Fitting an antibody to a maltogenic amylase-like domain

The surface covered by this antibody was mostly loop, edged by a few strand residues, and it mixed aromatic rings and a proline with charged and polar side chains. It belonged to a maltogenic amylase-like C-terminal domain-containing protein from Bacillales.

The target sequence: MFYYYKKLIELRKQNEIIVYGTYELILEDDEEIYAFTRTLGEDKVLVICNFTNNSPTFNLPKDIDFTSTELLISNYETKQNEDISKIVLKPYEARVYRLKK

The starting antibody Fv, with its heavy and light variable domains: VH: EVQLQESGPSLVKPSQTLSLTCSVTGDSIYFKLWSWIRKFPGNKLEYMGYIIFYGITYYHPSLKSRISITRDTSKNQYYLQLNSVTTEDTATYYCASPDLTVWGAGTTVTVSS VL: DIVLTQSPATLSVTPGDSVSLSCRASQSVLYFLHWYQQKSHESPRLLIKYADELNSGIPSRFSGSGSGTDFTLSINSVETEDFGMYFCQQDLSMPYTFGGGTKLEIK

Here is the predicted structure of the unmutated complex.
Amino acid sequence: MFYYYKKLIELRKQNEIIVYGTYELILEDDEEIYAFTRTLGEDKVLVICNFTNNSPTFNLPKDIDFTSTELLISNYETKQNEDISKIVLKPYEARVYRLKK
Amino acid sequence: EVQLQESGPSLVKPSQTLSLTCSVTGDSIYFKLWSWIRKFPGNKLEYMGYIIFYGITYYHPSLKSRISITRDTSKNQYYLQLNSVTTEDTATYYCASPDLTVWGAGTTVTVSS
Amino acid sequence: DIVLTQSPATLSVTPGDSVSLSCRASQSVLYFLHWYQQKSHESPRLLIKYADELNSGIPSRFSGSGSGTDFTLSINSVETEDFGMYFCQQDLSMPYTFGGGTKLEIK
């Protein structure tokens, strides 16, 4: 019972940030990486997509603050304990992180 | 507990098309990058290409004129087609999961007249 | 293409020996270098990912080190089940490439 209720609360929070979170495009001048955030209160979702078969480096803008990260979605296995402030992305790699302030 | 299984013919005549199927269980192929690799006699491994979501593909430059990788997400399968084969295409063919972490058992294909 | 050169081509050892296998890349692959084992009639088995991360289920006698262009796979106290082929593989740059392999065999 508690695990089911807890799971529903978590799914609702994620849906709320997707629906109601404030969108912000980052790295708008980058021709290889498409990245944006959605922010709702203290919760933030970061989406990073490499649209090439190259291996570009993603640099997180310094004005994006967080204390912890959670990988929600990836089409690759990621390196353990990876610092998300600088990521070398594999071809067509896409990641979604939940950030907490 | 991702598992991959190759299927297709073991013998193909020169100039014909080699067609293989990879059946995937334990994960959906929809969002992830799925690969074909082959191992020649003499233990040389060659990465052939991949397919990802929306059917976006990459092909090794030496194969680009002859290779096609396609998928059917409703069957959770993806496919290799290699046209105009020669005896130099004799190899063991593998399908592999993202990051090449899980490989199929492999299927040996001989190209011989 | 990034060429991965493995040495030695063959390494003959007695069980209990400790060994090191070399993989050298023609240009930097950063930490995007992985090690595989392939025994006769089997598919490749991932041992080490990202140069030094032991893959789940792999015995701790295996370890990896290096970055950039020079990489080493080490096996501390070789066991009889360790004999076979060892390949390095890079996935920084397309096309992904493999080394030519090192055969580990019983002396």

Numbering runs sequentially along each chain, not by an antibody convention, and residues labelled heavy or light are the antibody's. Every structure, and every verdict on whether binding rose, fell or held steady, came from computation rather than measurement.

The first round made two replacements in the second heavy loop, I52T/F53Y. Ile52 lay against the target's Tyr92, while Phe53 only grazed its Asn75. Predicted affinity decreased sharply. No reliable pose emerged, so there were no contacts to explain the loss or to divide it between the two changes. The starting design remained the current lead.

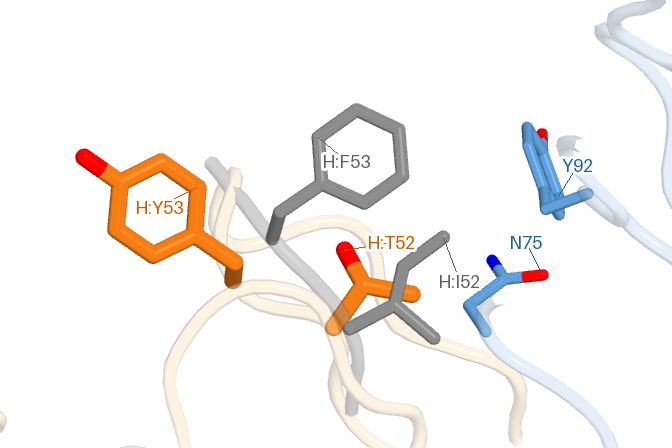
Heavy I52T/F53Y overlaid on the earlier pose near target Asn75 and Tyr92, with old side chains in gray, new ones in orange and target residues in blue. Here and below, any dashes link polar atoms that lie close in one sampled model; the text follows the consensus of the predictions, so the two can differ.

The next round stayed in that loop, with heavy Y50D/I56L. Tyr50 rested on the target's Pro91 and Tyr92, and Ile56 also touched Tyr92. This variant was a far poorer predicted binder, could not be placed with confidence, and was dropped. A small, charged aspartate is plausibly a bad stand-in for a ring covering proline, although the leucine may have contributed.

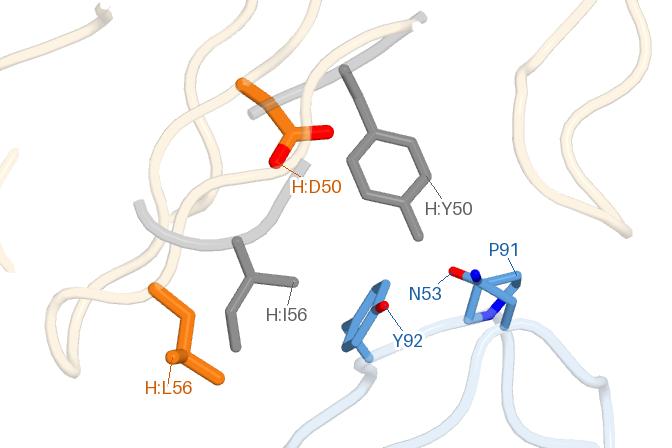
Heavy Y50D/I56L with target Asn53, Pro91 and Tyr92.

Then came light E53L/Y96M. Glu53 lay along the target's Lys79 and Gln80, forming a salt bridge with the first and a hydrogen bond to the backbone of the second. Tyr96 just brushed target Tyr76, Lys90 and Pro91. The pair was predicted to diminish binding greatly and was set aside. The pose was uncertain, but leucine can make neither of glutamate's polar links, which suggests one cause.

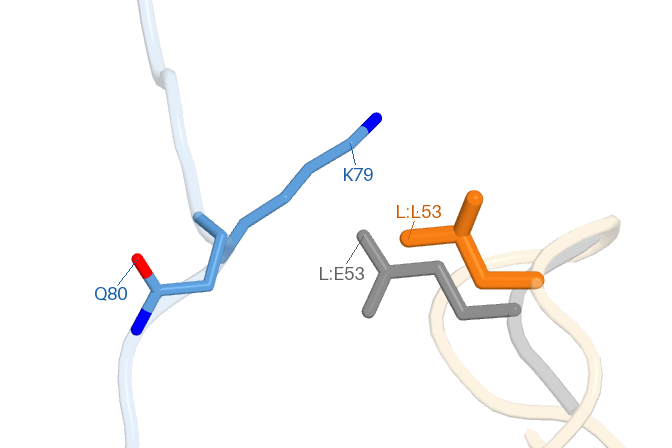
Light E53L with target Lys79 and Gln80.

Round four tried light D91N/Y96K. Asp91 formed a salt bridge with the target's Lys90, which Tyr96 also skimmed. The design was predicted to bind much worse, and the current lead stood. With no dependable model, the reason is an inference: removing a negative charge and adding a positive one beside a lysine could both be costly.

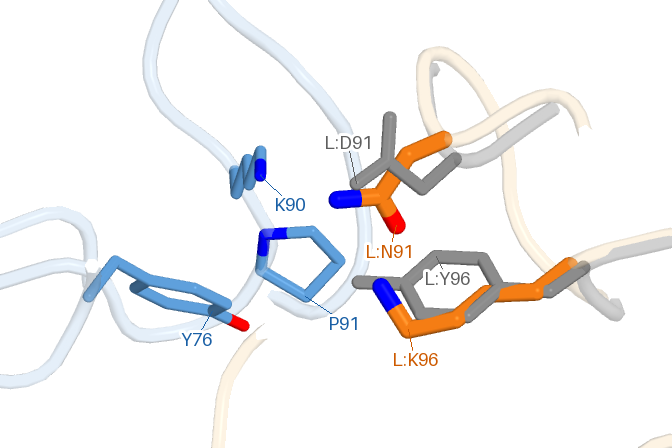
Light D91N/Y96K overlaid on the earlier pose, with target Tyr76, Lys90 and Pro91.

Heavy K32H/D99H followed. Lys32 leaned on the target's Asn75. Asp99 touched target Tyr76 and Glu77, hydrogen-bonded to the Glu77 backbone and paired with Lys90, while sitting close to Glu77's like charge. Predicted affinity decreased steeply, and neither replacement was kept. No trustworthy pose was found. A histidine ring may fit poorly where the compact aspartate had been, but position 32 could also be responsible.

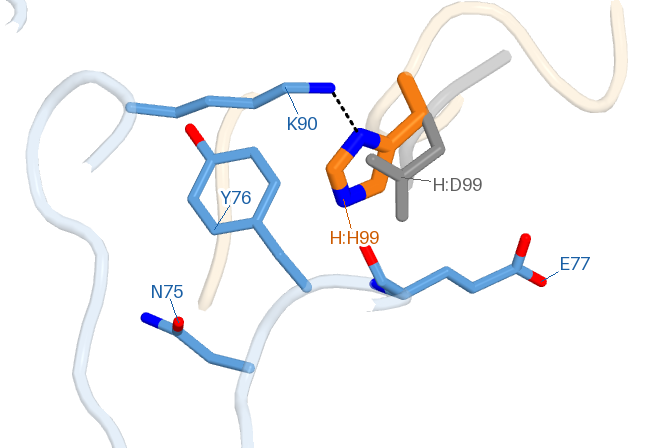
Heavy D99H with target Asn75, Tyr76, Glu77 and Lys90.

The sixth round combined heavy F53Y with light K49R. Phe53 had only its faint contact with target Asn75, and Lys49, a framework residue, made a salt bridge with target Glu77. The result was a better predicted binder and became the current lead. The new heavy Tyr53 settled against the target's Tyr92 and hydrogen-bonded to its backbone, while light Arg49 bonded to the backbone of target Thr78. Nearby, heavy Phe31 picked up target Asn75, and heavy Tyr50 let go of Tyr92. A hydroxyl and a long guanidinium side chain can both reach exposed backbone, so either or both may have helped.

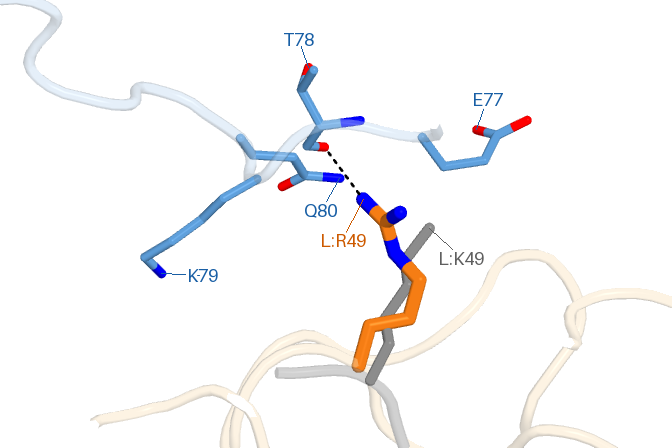
Light K49R with target Glu77, Thr78, Lys79 and Gln80.

Next was a single replacement, heavy D99N. The aspartate still held the target's Tyr76, the Glu77 backbone and, through a salt bridge, Lys90. Predicted affinity increased, and the change was carried forward. Asparagine gave up the salt bridge but kept the packing and the backbone hydrogen bond. A neutral group of the same shape is probably easier to bury near an acidic residue. Evidently this salt bridge was dispensable.

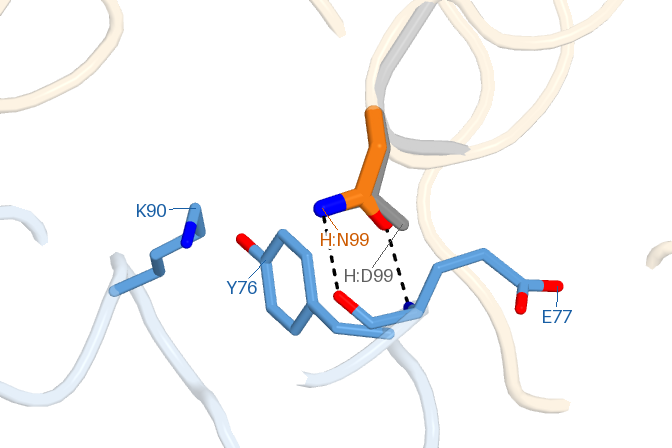
Heavy D99N with target Tyr76, Glu77 and Lys90.

Round eight paired heavy N99R with light F32L. Asn99 had the contacts just described, and Phe32 covered the target's Val88 and Lys90. This was a much poorer predicted binder, with no convincing pose, so the current lead was retained. Arginine might be too long for the site or be repelled by Lys90, and leucine offers less surface than a ring. The two effects could not be separated.

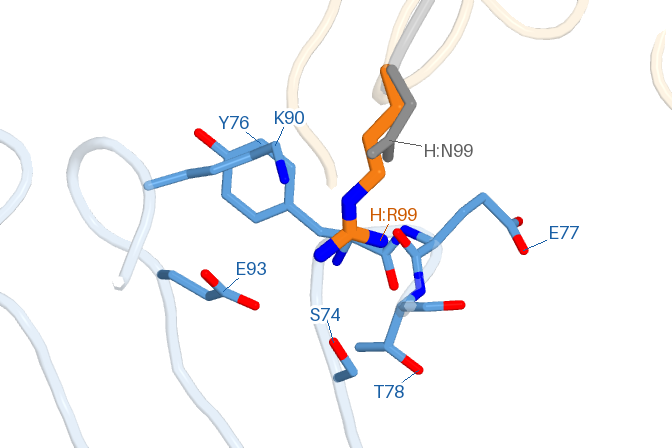
Heavy N99R overlaid on the earlier pose, with target Ser74, Tyr76, Glu77, Thr78, Lys90 and Glu93.

Light Y50I was tested alone. Tyr50 lay across the target's Thr78 and Lys79 and hydrogen-bonded to both Lys90 and the Glu77 backbone. The replacement was predicted to diminish binding severely and was discarded. The complex could no longer be modelled reliably, most likely because isoleucine supplies neither the flat face nor the hydroxyl that had tied these target residues together.

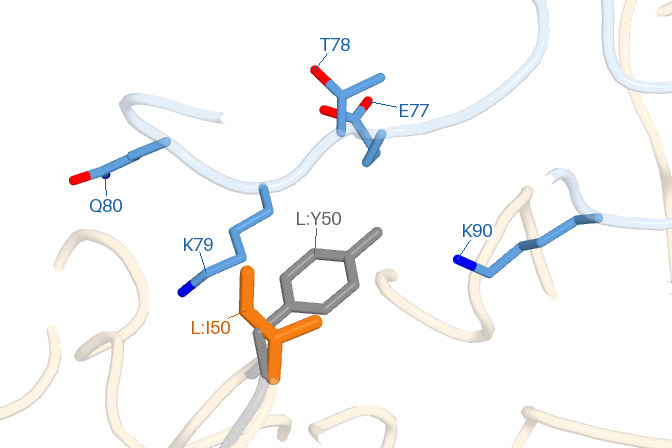
Light Y50I overlaid on the earlier pose, with target Glu77, Thr78, Lys79, Gln80 and Lys90.

In round ten, heavy L33V shortened a leucine that rested on the target's Tyr76. Predicted affinity was essentially unchanged, and the current lead kept its leucine. Valine still touched Tyr76, and its backbone now hydrogen-bonded to that of target Asn75. The new bond may simply have offset the smaller side chain.

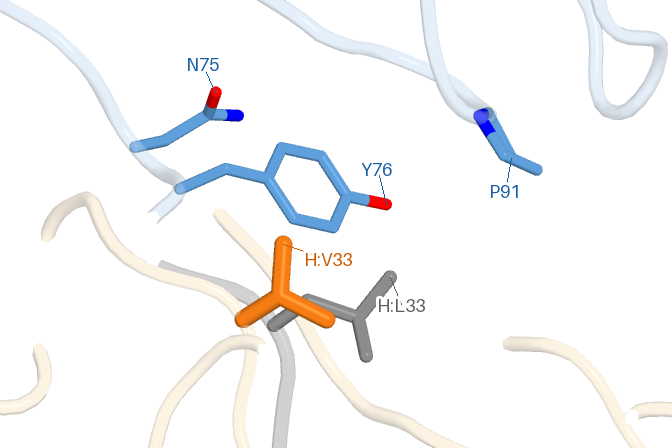
Heavy L33V with target Asn75, Tyr76 and Pro91.

Heavy Y54F then came together with light Y96W. Tyr54 had no lasting contact with the target, and Tyr96 only skirted its Tyr76, Lys90 and Pro91. The combination was predicted to boost binding, and it took over as the current lead. Heavy Phe54 stayed clear of the target, whereas light Trp96 sat firmly on Pro91. Proline stacks well on a broad aromatic face, making tryptophan the likelier contributor, though it was never tested alone.

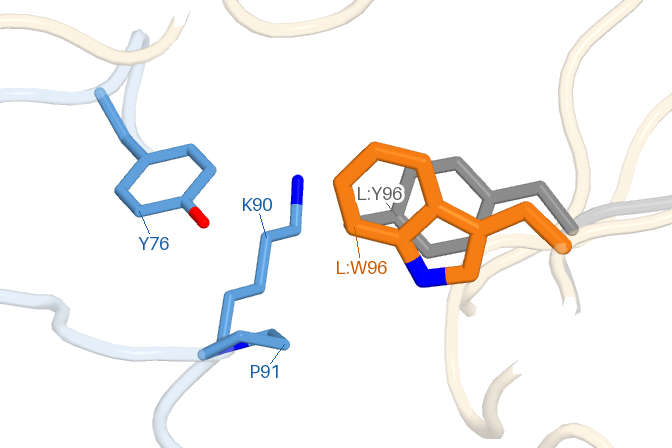
Light Y96W with target Tyr76, Lys90 and Pro91.

The twelfth round, light Y31Q, replaced a tyrosine lying against the target's Lys79. The variant was predicted to bind worse and was not adopted. Glutamine found no stable partner, and a new contact between heavy Phe31 and target Ser74 did not make up the difference. Lysine's long hydrocarbon stem and charged tip both suit an aromatic neighbour, which probably explains the preference.

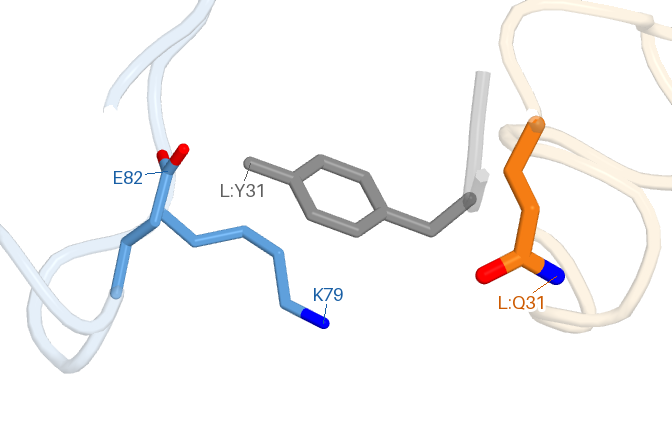
Light Y31Q with target Lys79 and Glu82.

Heavy Y58R with light L92F came next. Tyr58 scarcely reached the target's Asn53, and Leu92 used its backbone to hydrogen-bond with target Ser55. Predicted affinity decreased by a wide margin, leaving the current lead in place. Locally the model looked fine: heavy Arg58 touched and bonded to Asn53, and light Phe92 kept the Ser55 bond. Heavy Phe31 and light Leu30 even gained contacts, with target Ser74 and Val88 respectively. But heavy Tyr50, light Met94 and light Trp96 all came off the target's Pro91. Gains at the rim seem to have been paid for at the centre.

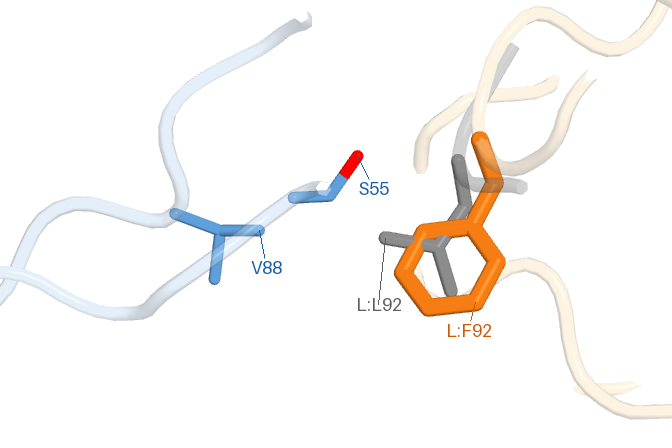
Light L92F with target Ser55 and Val88.

Round fourteen made light Y50E/E53H. Tyr50 was engaged with target Glu77, Thr78, Lys79 and Lys90, and Glu53 with Lys79 and Gln80. The design was a far poorer predicted binder and was rejected. The pose shifted, Glu50 held nothing steadily, and His53 merely brushed Lys79. Light Tyr31 lost Lys79, light Arg49 lost a salt bridge it had been making with Glu77, and heavy Phe31 lost the target's Ala94. Apparently an acid placed near lysines could not replace the original pairing of ring and charge.

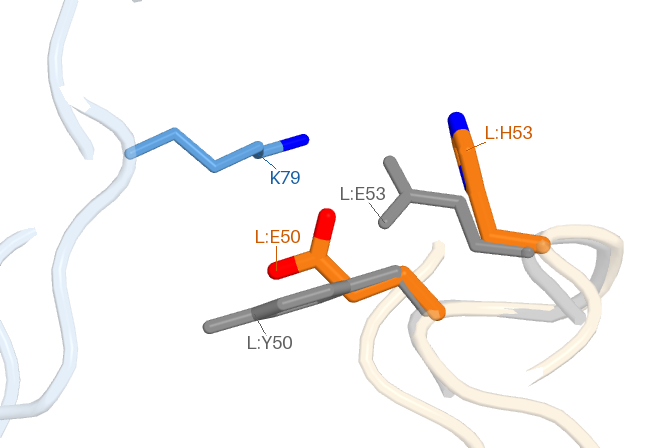
Light Y50E/E53H at target Lys79, with the earlier antibody overlaid on the new pose.

Round fifteen revisited two replacements as heavy L33V/I52T. Leu33 rested on the target's Tyr76, and Ile52 on its Tyr92. This pair was predicted to bind better and became the current lead. Val33 again made the backbone bond to target Asn75 and kept Tyr76, while Thr52 only lightly touched Asn75 and Tyr92. Heavy Phe31 gained target Ser74, and light Trp96 gained Tyr76. Perhaps two smaller side chains let their neighbours settle closer. Valine alone had been neutral, so threonine or the combination mattered. Notably, Thr52 and Tyr53 were now both present, the very pair that fared so badly in round one. Their effect evidently depended on the surrounding residues.

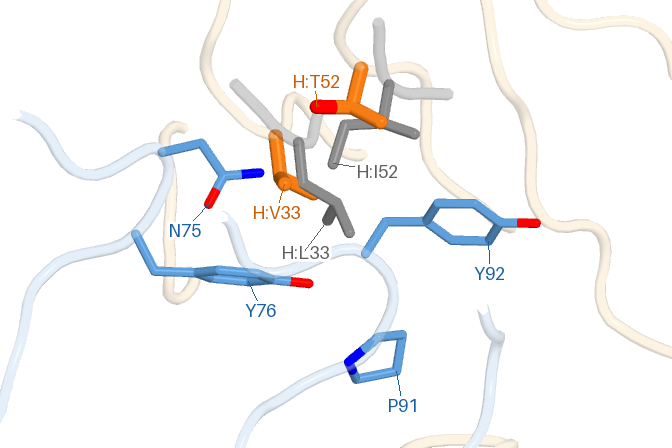
Heavy L33V/I52T with target Asn75, Tyr76, Pro91 and Tyr92.

That design was the best overall, a far better predicted binder than the start, with a confidently modelled interface. It carried heavy L33V/I52T/F53Y/Y54F/D99N and light K49R/Y96W.

Its sequence: VH: EVQLQESGPSLVKPSQTLSLTCSVTGDSIYFKVWSWIRKFPGNKLEYMGYITYFGITYYHPSLKSRISITRDTSKNQYYLQLNSVTTEDTATYYCASPNLTVWGAGTTVTVSS VL: DIVLTQSPATLSVTPGDSVSLSCRASQSVLYFLHWYQQKSHESPRLLIRYADELNSGIPSRFSGSGSGTDFTLSINSVETEDFGMYFCQQDLSMPWTFGGGTKLEIK

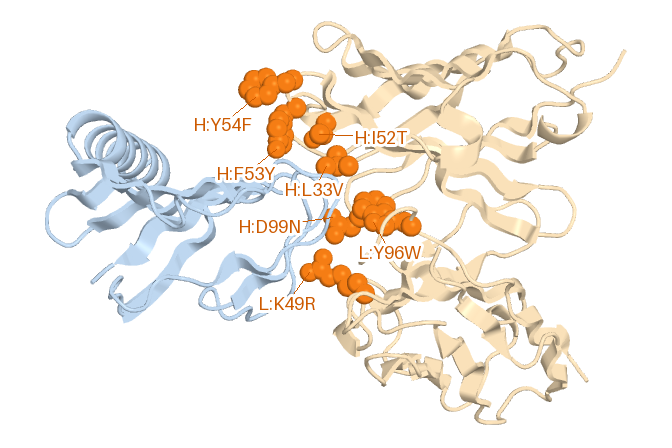
The whole final complex, with the target in pale blue, the antibody in pale orange and side chains that differ from the start as orange spheres.

For this target, the predictions favored aromatic cover over Pro91 and Tyr92, supplied by heavy Tyr50 and Tyr53 and light Trp96, with help from light Met94 and heavy Ile56. They favored rings beside the target's Lys79 and Lys90, most clearly light Tyr50 and Tyr31. The acids at light 53 and 91 that paired with those lysines, and light Phe32, also looked worth keeping, though each was only changed alongside another residue.

Along the target's stretch from Asn75 to Gln80, the models favored hydrogen bonds to exposed backbone, including one from a compact, neutral asparagine at heavy 99. Small side chains at heavy 33 and 52 suited the finished interface. The predictions argued against bulky or basic residues at heavy 99, against stripping rings or acids from around the two lysines, and against any new edge contact that came at the cost of uncovering Pro91.